The target was a DUF1659 domain-containing protein from Bacillaceae: MANLEHKHAVLKLYFEGEVTEDGKMRTKSKSYRNLRANVTADQLETVAVSLSSFSDSVYIGAEKIETMQVI

The starting design was an 83-residue minibinder: QEEKKSKKEKRAEVLKELKRIIGKKSRFFRRDIVRAVKESESFKSLKREFKKLFKRYKKKYGKKASESLKDIYVQIALVFDLQ

Co-folded model of the target and the binder:
């Protein structure tokens, strides 16, 4: 029976960056590596919001980027 | 209906995981991080204590040191079971 196992994951936060002359908003990101397996969405949201509270930049959102090993 | 673990047991688990996370690379910050965890009874207080550390380290040691502390904060916050 095949299974998916956690290999590694990154929490990536996005913030507003500079607005260009043509009016487009650029984004900035910060990545936090080495997330353990089985981190819940609620835990990720809580941590991301807390990290955003330490920044003067406007927080846009967060992603979990996870790589799974097929075994 | 899981039994609620005592605050002492939960904190011991966080401190044990913290020692694994800190390792040799974070020895510079170890005492301050351990103190911040020991003094935190809730996620709100954990956030407050780490915010103080981020500001102090940025001022004393520069932005890079403060950012390194944020990497450690993420790992601690994810194991902190006081939401």
């Amino acid at each position: 029976m095949a299974n998916l196992e956690h290999k590694h994951a990154v929490l990536k936060l996005y913030f507003e960056g500079e607005v260009t002359e043509d009016g487009k908003m650029r984004t900035k990101s910060k990545s936090y590596r080495n997330l353990r397996a089985n981190v819940t969405a609620d835990q990720l949201e809580t941590v991301a919001v807390s990290l955003s509270s330490f920044s003067d930049s406007v927080y846009i959102g967060a992603e979990k980027i996870e790589t799974m090993q097929v075994i | 209906q899981e039994e609620k673990k005592s605050k002492k047991e939960k904190r011991a688990e966080v401190l044990k995981e913290l020692k694994r996370i800190i390792g040799k690379k974070s020895r510079f910050f170890r005492r301050d991080i351990v103190r911040a965890v020991k003094e935190s009874e809730s996620f709100k207080s954990l956030k407050r204590e780490f915010k103080k550390l981020f500001k102090r380290y940025k001022k004393k040691y520069g932005k890079k040191a403060s950012e390194s502390l944020k990497d450690i904060y993420v790992q601690i916050a994810l194991v902190f079971d006081l939401q």

The site on the target combined a helical face (Q43, L44, T46, V47, S50, L51, S53, F54), a strand (K30 to R33) and loop residues (N34, L35, R36, V39). Every structure and effect described here was predicted, and none was measured.

The binder's third helix set F43, K47, K51 and F54 against the helical face. From its fourth helix, Y73, V74 and L78 met largely nonpolar target surface, E67 formed a salt bridge with target K30, and Q75 hydrogen-bonded to the backbone of target R33 and N34. Changes are given in binder numbering, and each candidate was compared with its parent, the best design up to that point.

The first candidate carried V74W and Q75N, and its predicted binding was far weaker. No reliable complex could be modelled. V74 had fitted among target Y32, V47 and L51, where tryptophan may have been too bulky, while the shorter asparagine may have missed the backbone that Q75 reached. Either change could have been responsible.

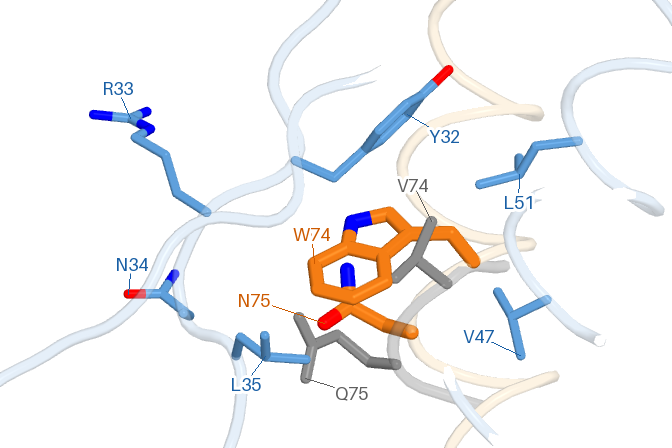
V74W and Q75N near target Y32, R33, N34, V47 and L51, with old side chains gray, new ones orange and target residues blue. Only one of the repeated predictions is pictured each time, with dashes for its possible hydrogen bonds; the text counts only contacts that most of the models share.

K70L, D71Q and Q75E together came out ahead in the prediction. The lysine had only grazed target Y32 and F54, whereas leucine settled against target L51 and F54, a natural match of nonpolar surfaces. Q71 reached further than aspartate, lying along target Y32 and R33 and hydrogen-bonding to the R33 backbone. E75 gave up the glutamine's hydrogen bonds but rested against target N34. The gain belonged to the set, and all three changes passed into the new parent.

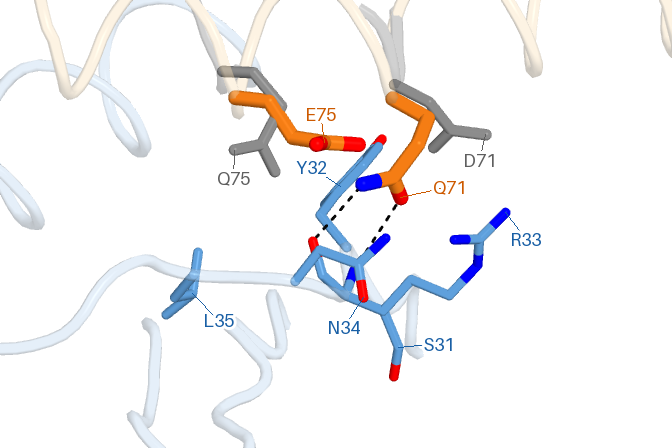
D71Q and Q75E beside target S31 to L35.

The calculation disfavored the combination of K51E, F54A and L78M. Alanine removed the contact between the binder's F54 and the target's F54, and glutamate lost the lysine's hydrogen bond to the backbone of target S53. Methionine kept the leucine's nonpolar neighbors, target V39, L44 and V47 among them. Loss of the aromatic ring was a plausible cause, though it was not tested alone.

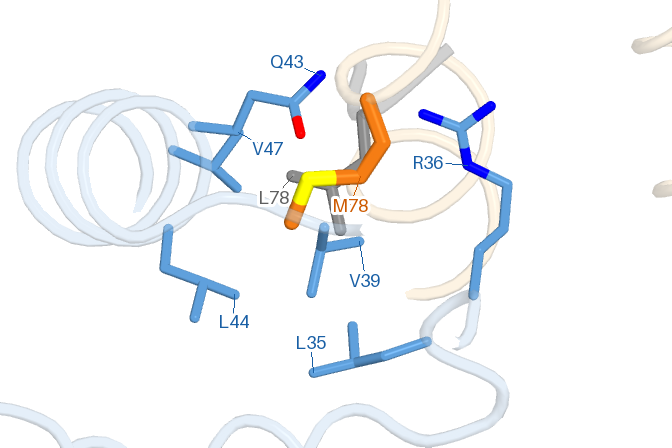
L78M among target V39, Q43, L44 and V47.

With K51M, L70W and L78W, the candidate fell far behind in the prediction and gave no trustworthy binding arrangement. Both leucines had been in close contact with the target, L70 at L51 and F54, and L78 between the loop and the helix. Large, rigid indole rings may have overfilled those spaces, although the effect of methionine could not be separated from theirs.

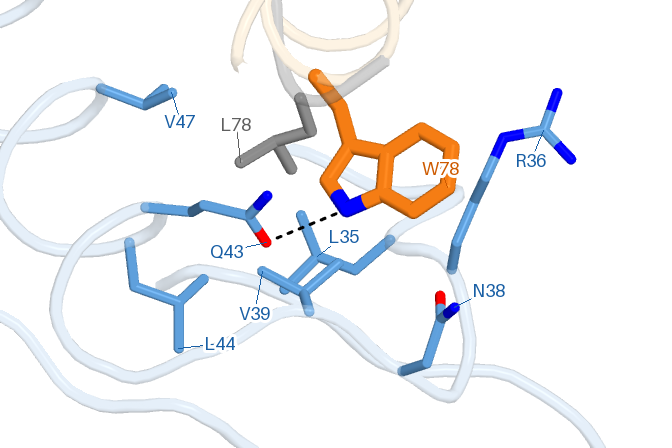
L78W with target R36, V39, Q43, L44 and V47.

F43K and Q71N made predicted binding much weaker. The phenylalanine had covered target T46 and S50, and lysine found no lasting partner there. Asparagine, one methylene shorter than glutamine, only brushed the target strand and lost the hydrogen bond to the R33 backbone. The pair thus loosened two separate parts of the interface.

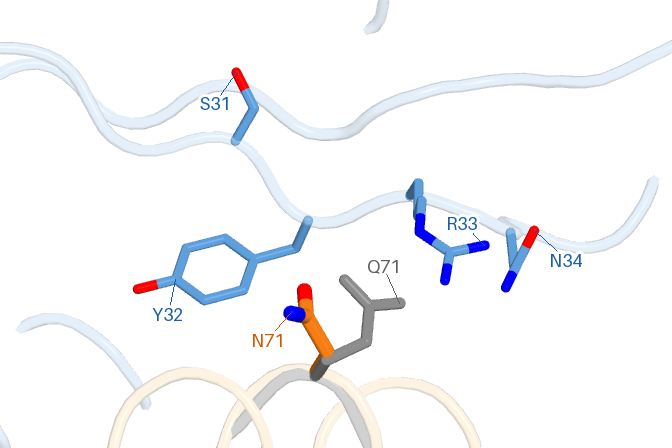
Q71N along target S31, Y32, R33 and N34.

E75D, made alone, was disfavored by the calculation. Glutamate had lain against target N34, while aspartate made only glancing contact with target R33. Since the charge was unchanged, side-chain reach was the likely difference.

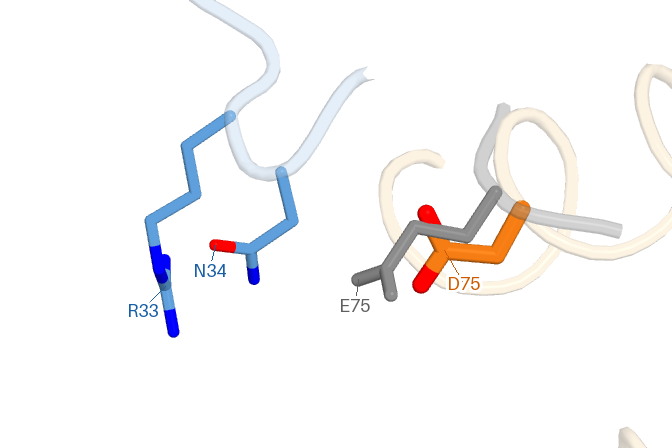
E75D next to target R33 and N34.

Predicted binding was far weaker after L70G. Glycine left almost nothing against target L51 and F54, and contacts elsewhere shifted, including the loss of binder K51's hydrogen bond. This single change showed how much the leucine mattered, probably both by burying nonpolar surface and by supporting the helix, which glycine tends to destabilize.

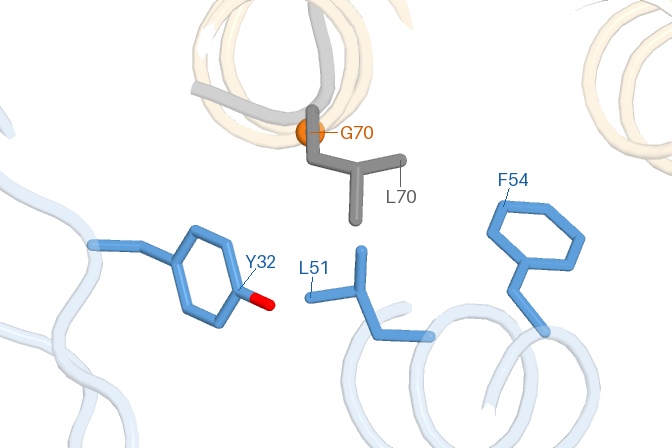
L70G facing target Y32, L51 and F54.

The next candidate, D81L, was favored by the calculation. Aspartate had made no persistent contact, but leucine lay against target Q43 and T46. Both are polar residues, yet their methylene and methyl groups offer surface that a leucine can cover, which probably extended the nonpolar interface. Binder L82 moved from those residues to target R36, and E75 drew away from target N34. This candidate became the parent.

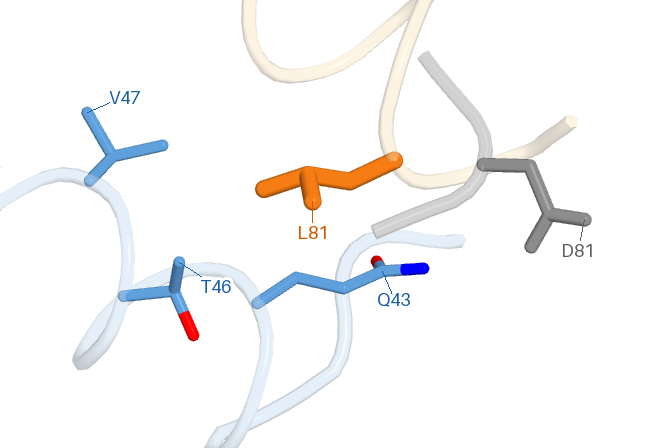
D81L beside target Q43, T46 and V47.

K51I left predicted binding about the same, and the parent was kept. Isoleucine preserved the contact with target F54 but could not hydrogen-bond to the backbone of target S53. That bond therefore seemed dispensable when a nonpolar side chain took the lysine's place.

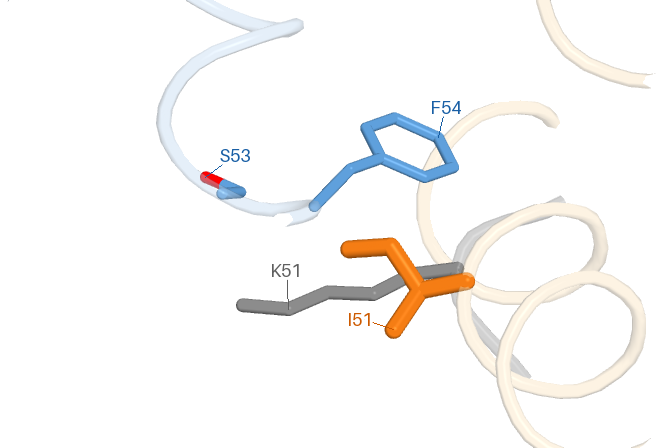
K51I near target S53 and F54.

E75K came out behind in the prediction. Glutamate and lysine alike only skimmed target R33 and N34, so direct contacts did not explain the loss. An unfavorable positive charge near target R33 was one possibility. Together with the aspartate result, this suggested that both length and charge counted at position 75.

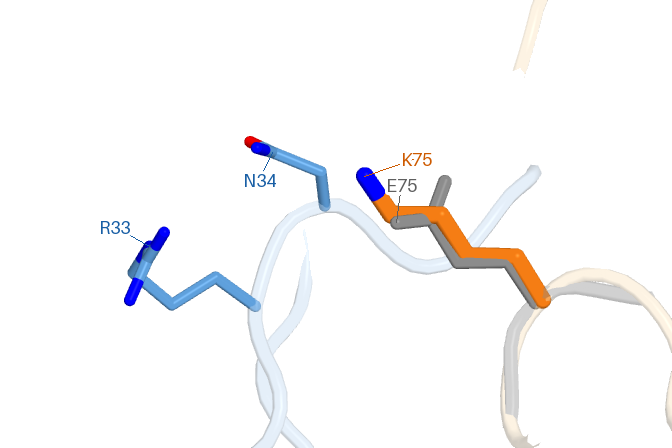
E75K with target R33 and N34.

Pairing E49R with L82A gave stronger predicted binding, and both changes were carried forward. Neither glutamate nor arginine at position 49 engaged the target steadily, and alanine kept only a trace of the leucine's contact with target R36. The contacts offered no clear explanation, and neither change could be credited alone.

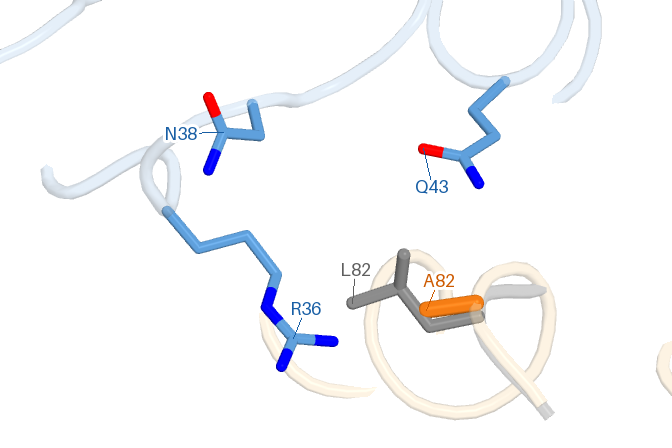
L82A near target R36, N38 and Q43.

The candidate with L70K and L81M was disfavored. Lysine still met target L51 but lost the leucine's contacts with target Y32 and F54, and binder F50 also parted from target F54. Methionine retained target Q43 and T46 and added V47. Suspicion therefore fell mainly on the return of a charged residue to nonpolar surroundings at position 70.

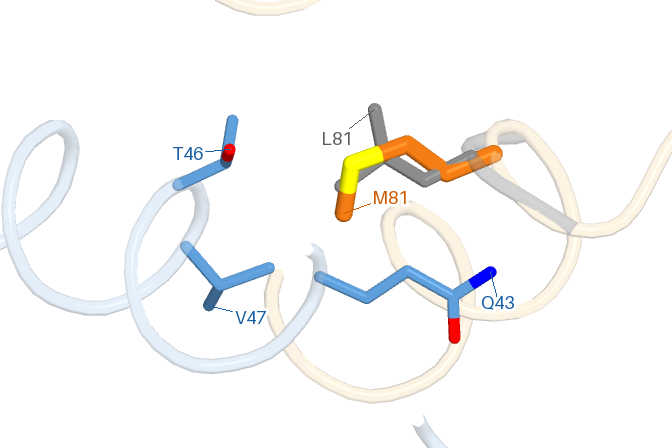
L81M against target Q43, T46 and V47.

The calculation was essentially indifferent to K25S, which was not retained. This binder loop residue had scarcely reached target N34, and serine made no regular contact. A salt bridge appeared between binder E17 and target R36 without any evident net benefit.

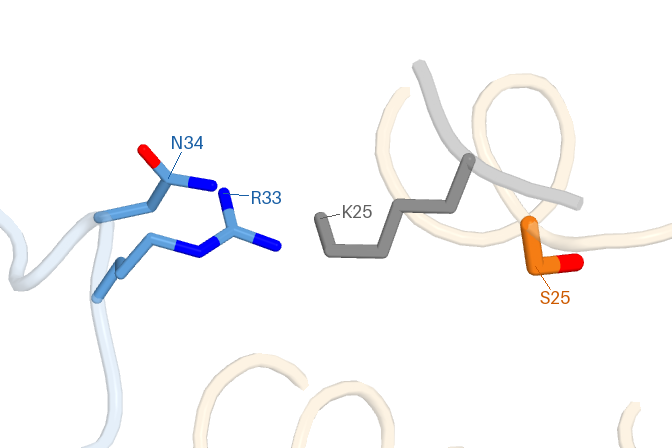
K25S in the vicinity of target R33 and N34.

E67R came out level with the parent, which stayed in place. Arginine abandoned the glutamate's salt bridge with target K30 and found no replacement. An ion pair at the rim of an interface competes with water, which may explain why even a charge reversal cost so little.

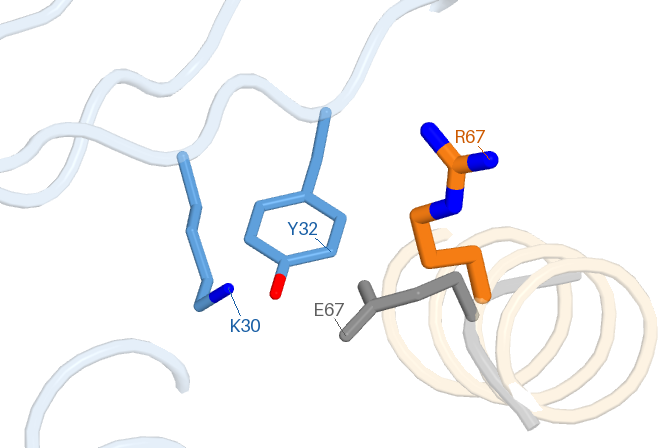
E67R near target K30 and Y32.

For V79N, predicted binding was weaker. Valine and asparagine each made only marginal contact with target R36, and the one loss elsewhere was binder E67's close contact with target K30. The interface gave little explanation, though asparagine's poor helix-forming tendency may have contributed.

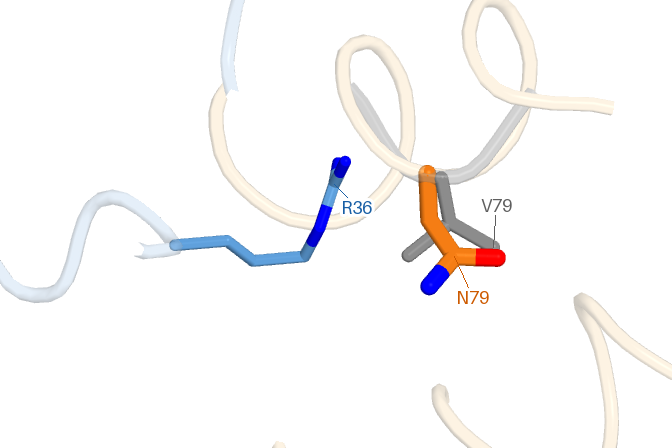
V79N beside target R36.

F50L, K51Q and E67S were strongly disfavored as a group. Leucine failed to hold the phenylalanine's contact with target F54, and the binder's own F54 lost that partner too. Glutamine preserved the lysine's interactions, while serine dropped the salt bridge to target K30. Because that bridge had already proved expendable, disruption of the aromatic cluster was the likeliest cause.

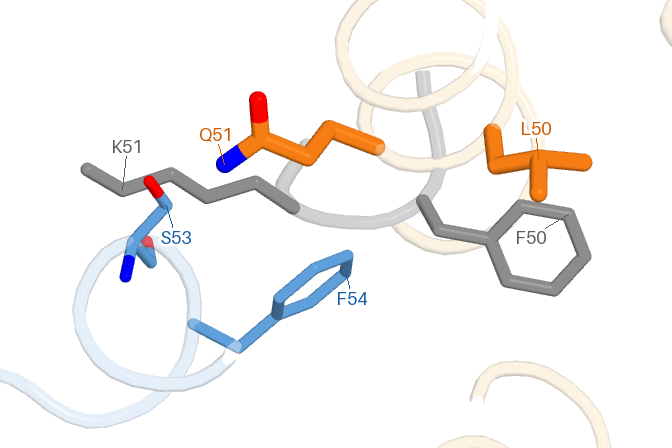
K51Q and F50L near target S53 and F54.

A candidate combining F50L, F54Y and L81H finished far behind in the prediction. L50 again fell short of a firm contact with target F54, although tyrosine maintained one. Histidine lost the leucine's packing against target Q43 and T46, leaving a hydrogen bond from its own backbone to Q43. Nonpolar contact thinned at both ends of the target helix, and the damage could not be assigned to one change.

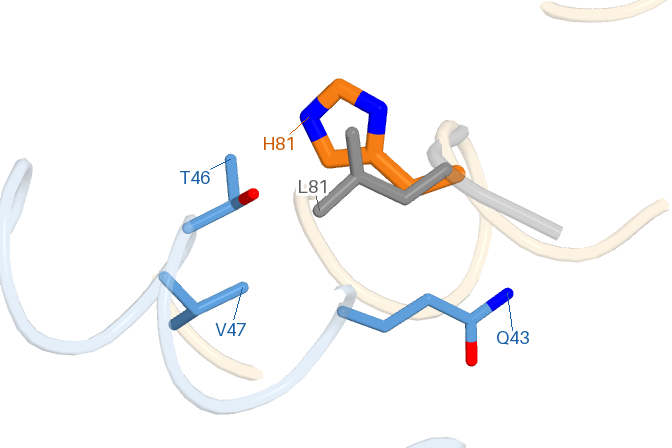
L81H by target Q43, T46 and V47.

K51E with A82V weakened predicted binding. Glutamate still touched target F54 and hydrogen-bonded to target S53, though the lysine's bond to the backbone was gone. Valine gained contact with target R36, while binder K47 lost its contact with target F54. Both candidates containing K51E had lost ground, but each had other changes, so the case against glutamate remained tentative.

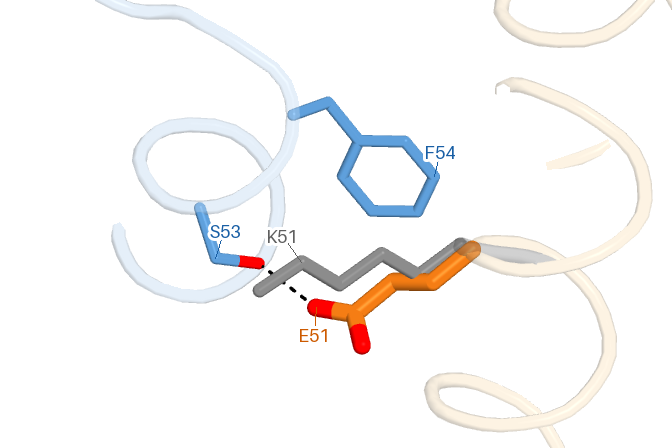
K51E beside target S53 and F54.

The calculation placed L78V, V79E and A82D behind the parent. Both new acidic residues formed salt bridges with target R36, and D82 also hydrogen-bonded to target Q43. The smaller valine, however, kept only target V39, losing Q43, L44 and V47. The added polar contacts apparently did not make up for the lost nonpolar packing.

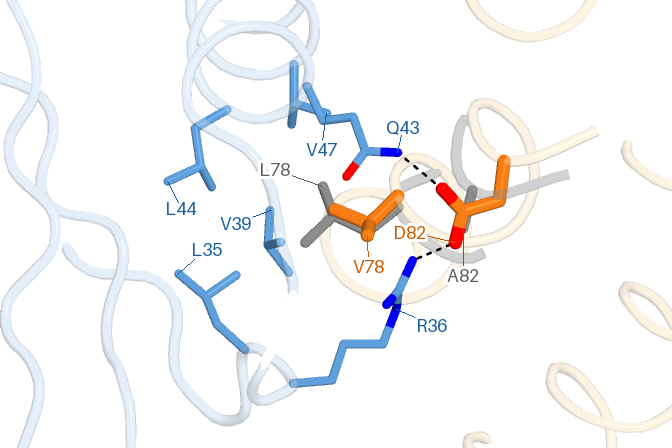
L78V and A82D among target R36, V39, Q43, L44 and V47.

The best design overall carried E49R, K70L, D71Q, Q75E, D81L and L82A. It came out far ahead of the start in the prediction, with a confidently modelled interface.

Its sequence was: QEEKKSKKEKRAEVLKELKRIIGKKSRFFRRDIVRAVKESESFKSLKRRFKKLFKRYKKKYGKKASESLLQIYVEIALVFLAQ

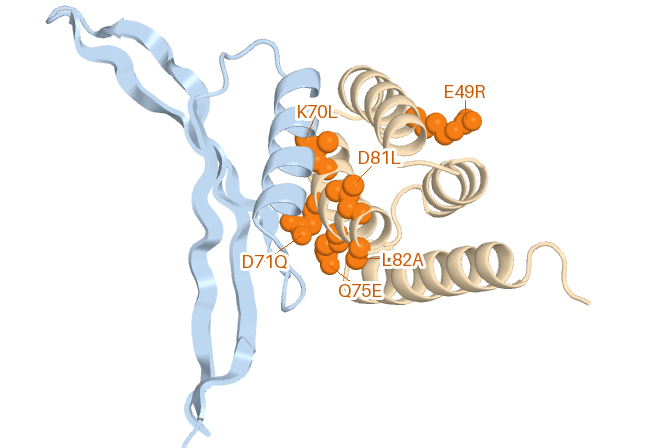
The final complex, with the target pale blue, the binder pale orange and side chains that differ from the start as orange spheres.

Against this target, the predictions favored a run of medium-sized nonpolar side chains along the binder's fourth helix: L70 at target Y32, L51 and F54, V74 at target Y32, V47 and L51, L78 at target V39, L44 and V47, and L81 at target Q43 and T46. Single changes supported the leucines at 70 and 81 most directly. Aromatic residues completed the surface, with binder F50, F54 and Y73 around target F54 and binder F43 over target T46, although Y73 was never varied and the others changed only in combinations. Beside the target strand, the calculation preferred longer polar side chains, with glutamine at 71 reaching the R33 backbone and glutamate at 75. Positions 25 and 67 tolerated the substitutions tried, and 51 accepted isoleucine.

The predictions argued against glycine at 70, aspartate or lysine at 75, and asparagine at 79. Less directly, they discouraged tryptophan at 70, 74 or 78, lysine at 70, removal of the aromatic rings, and trading nonpolar packing for salt bridges at the edge of the site.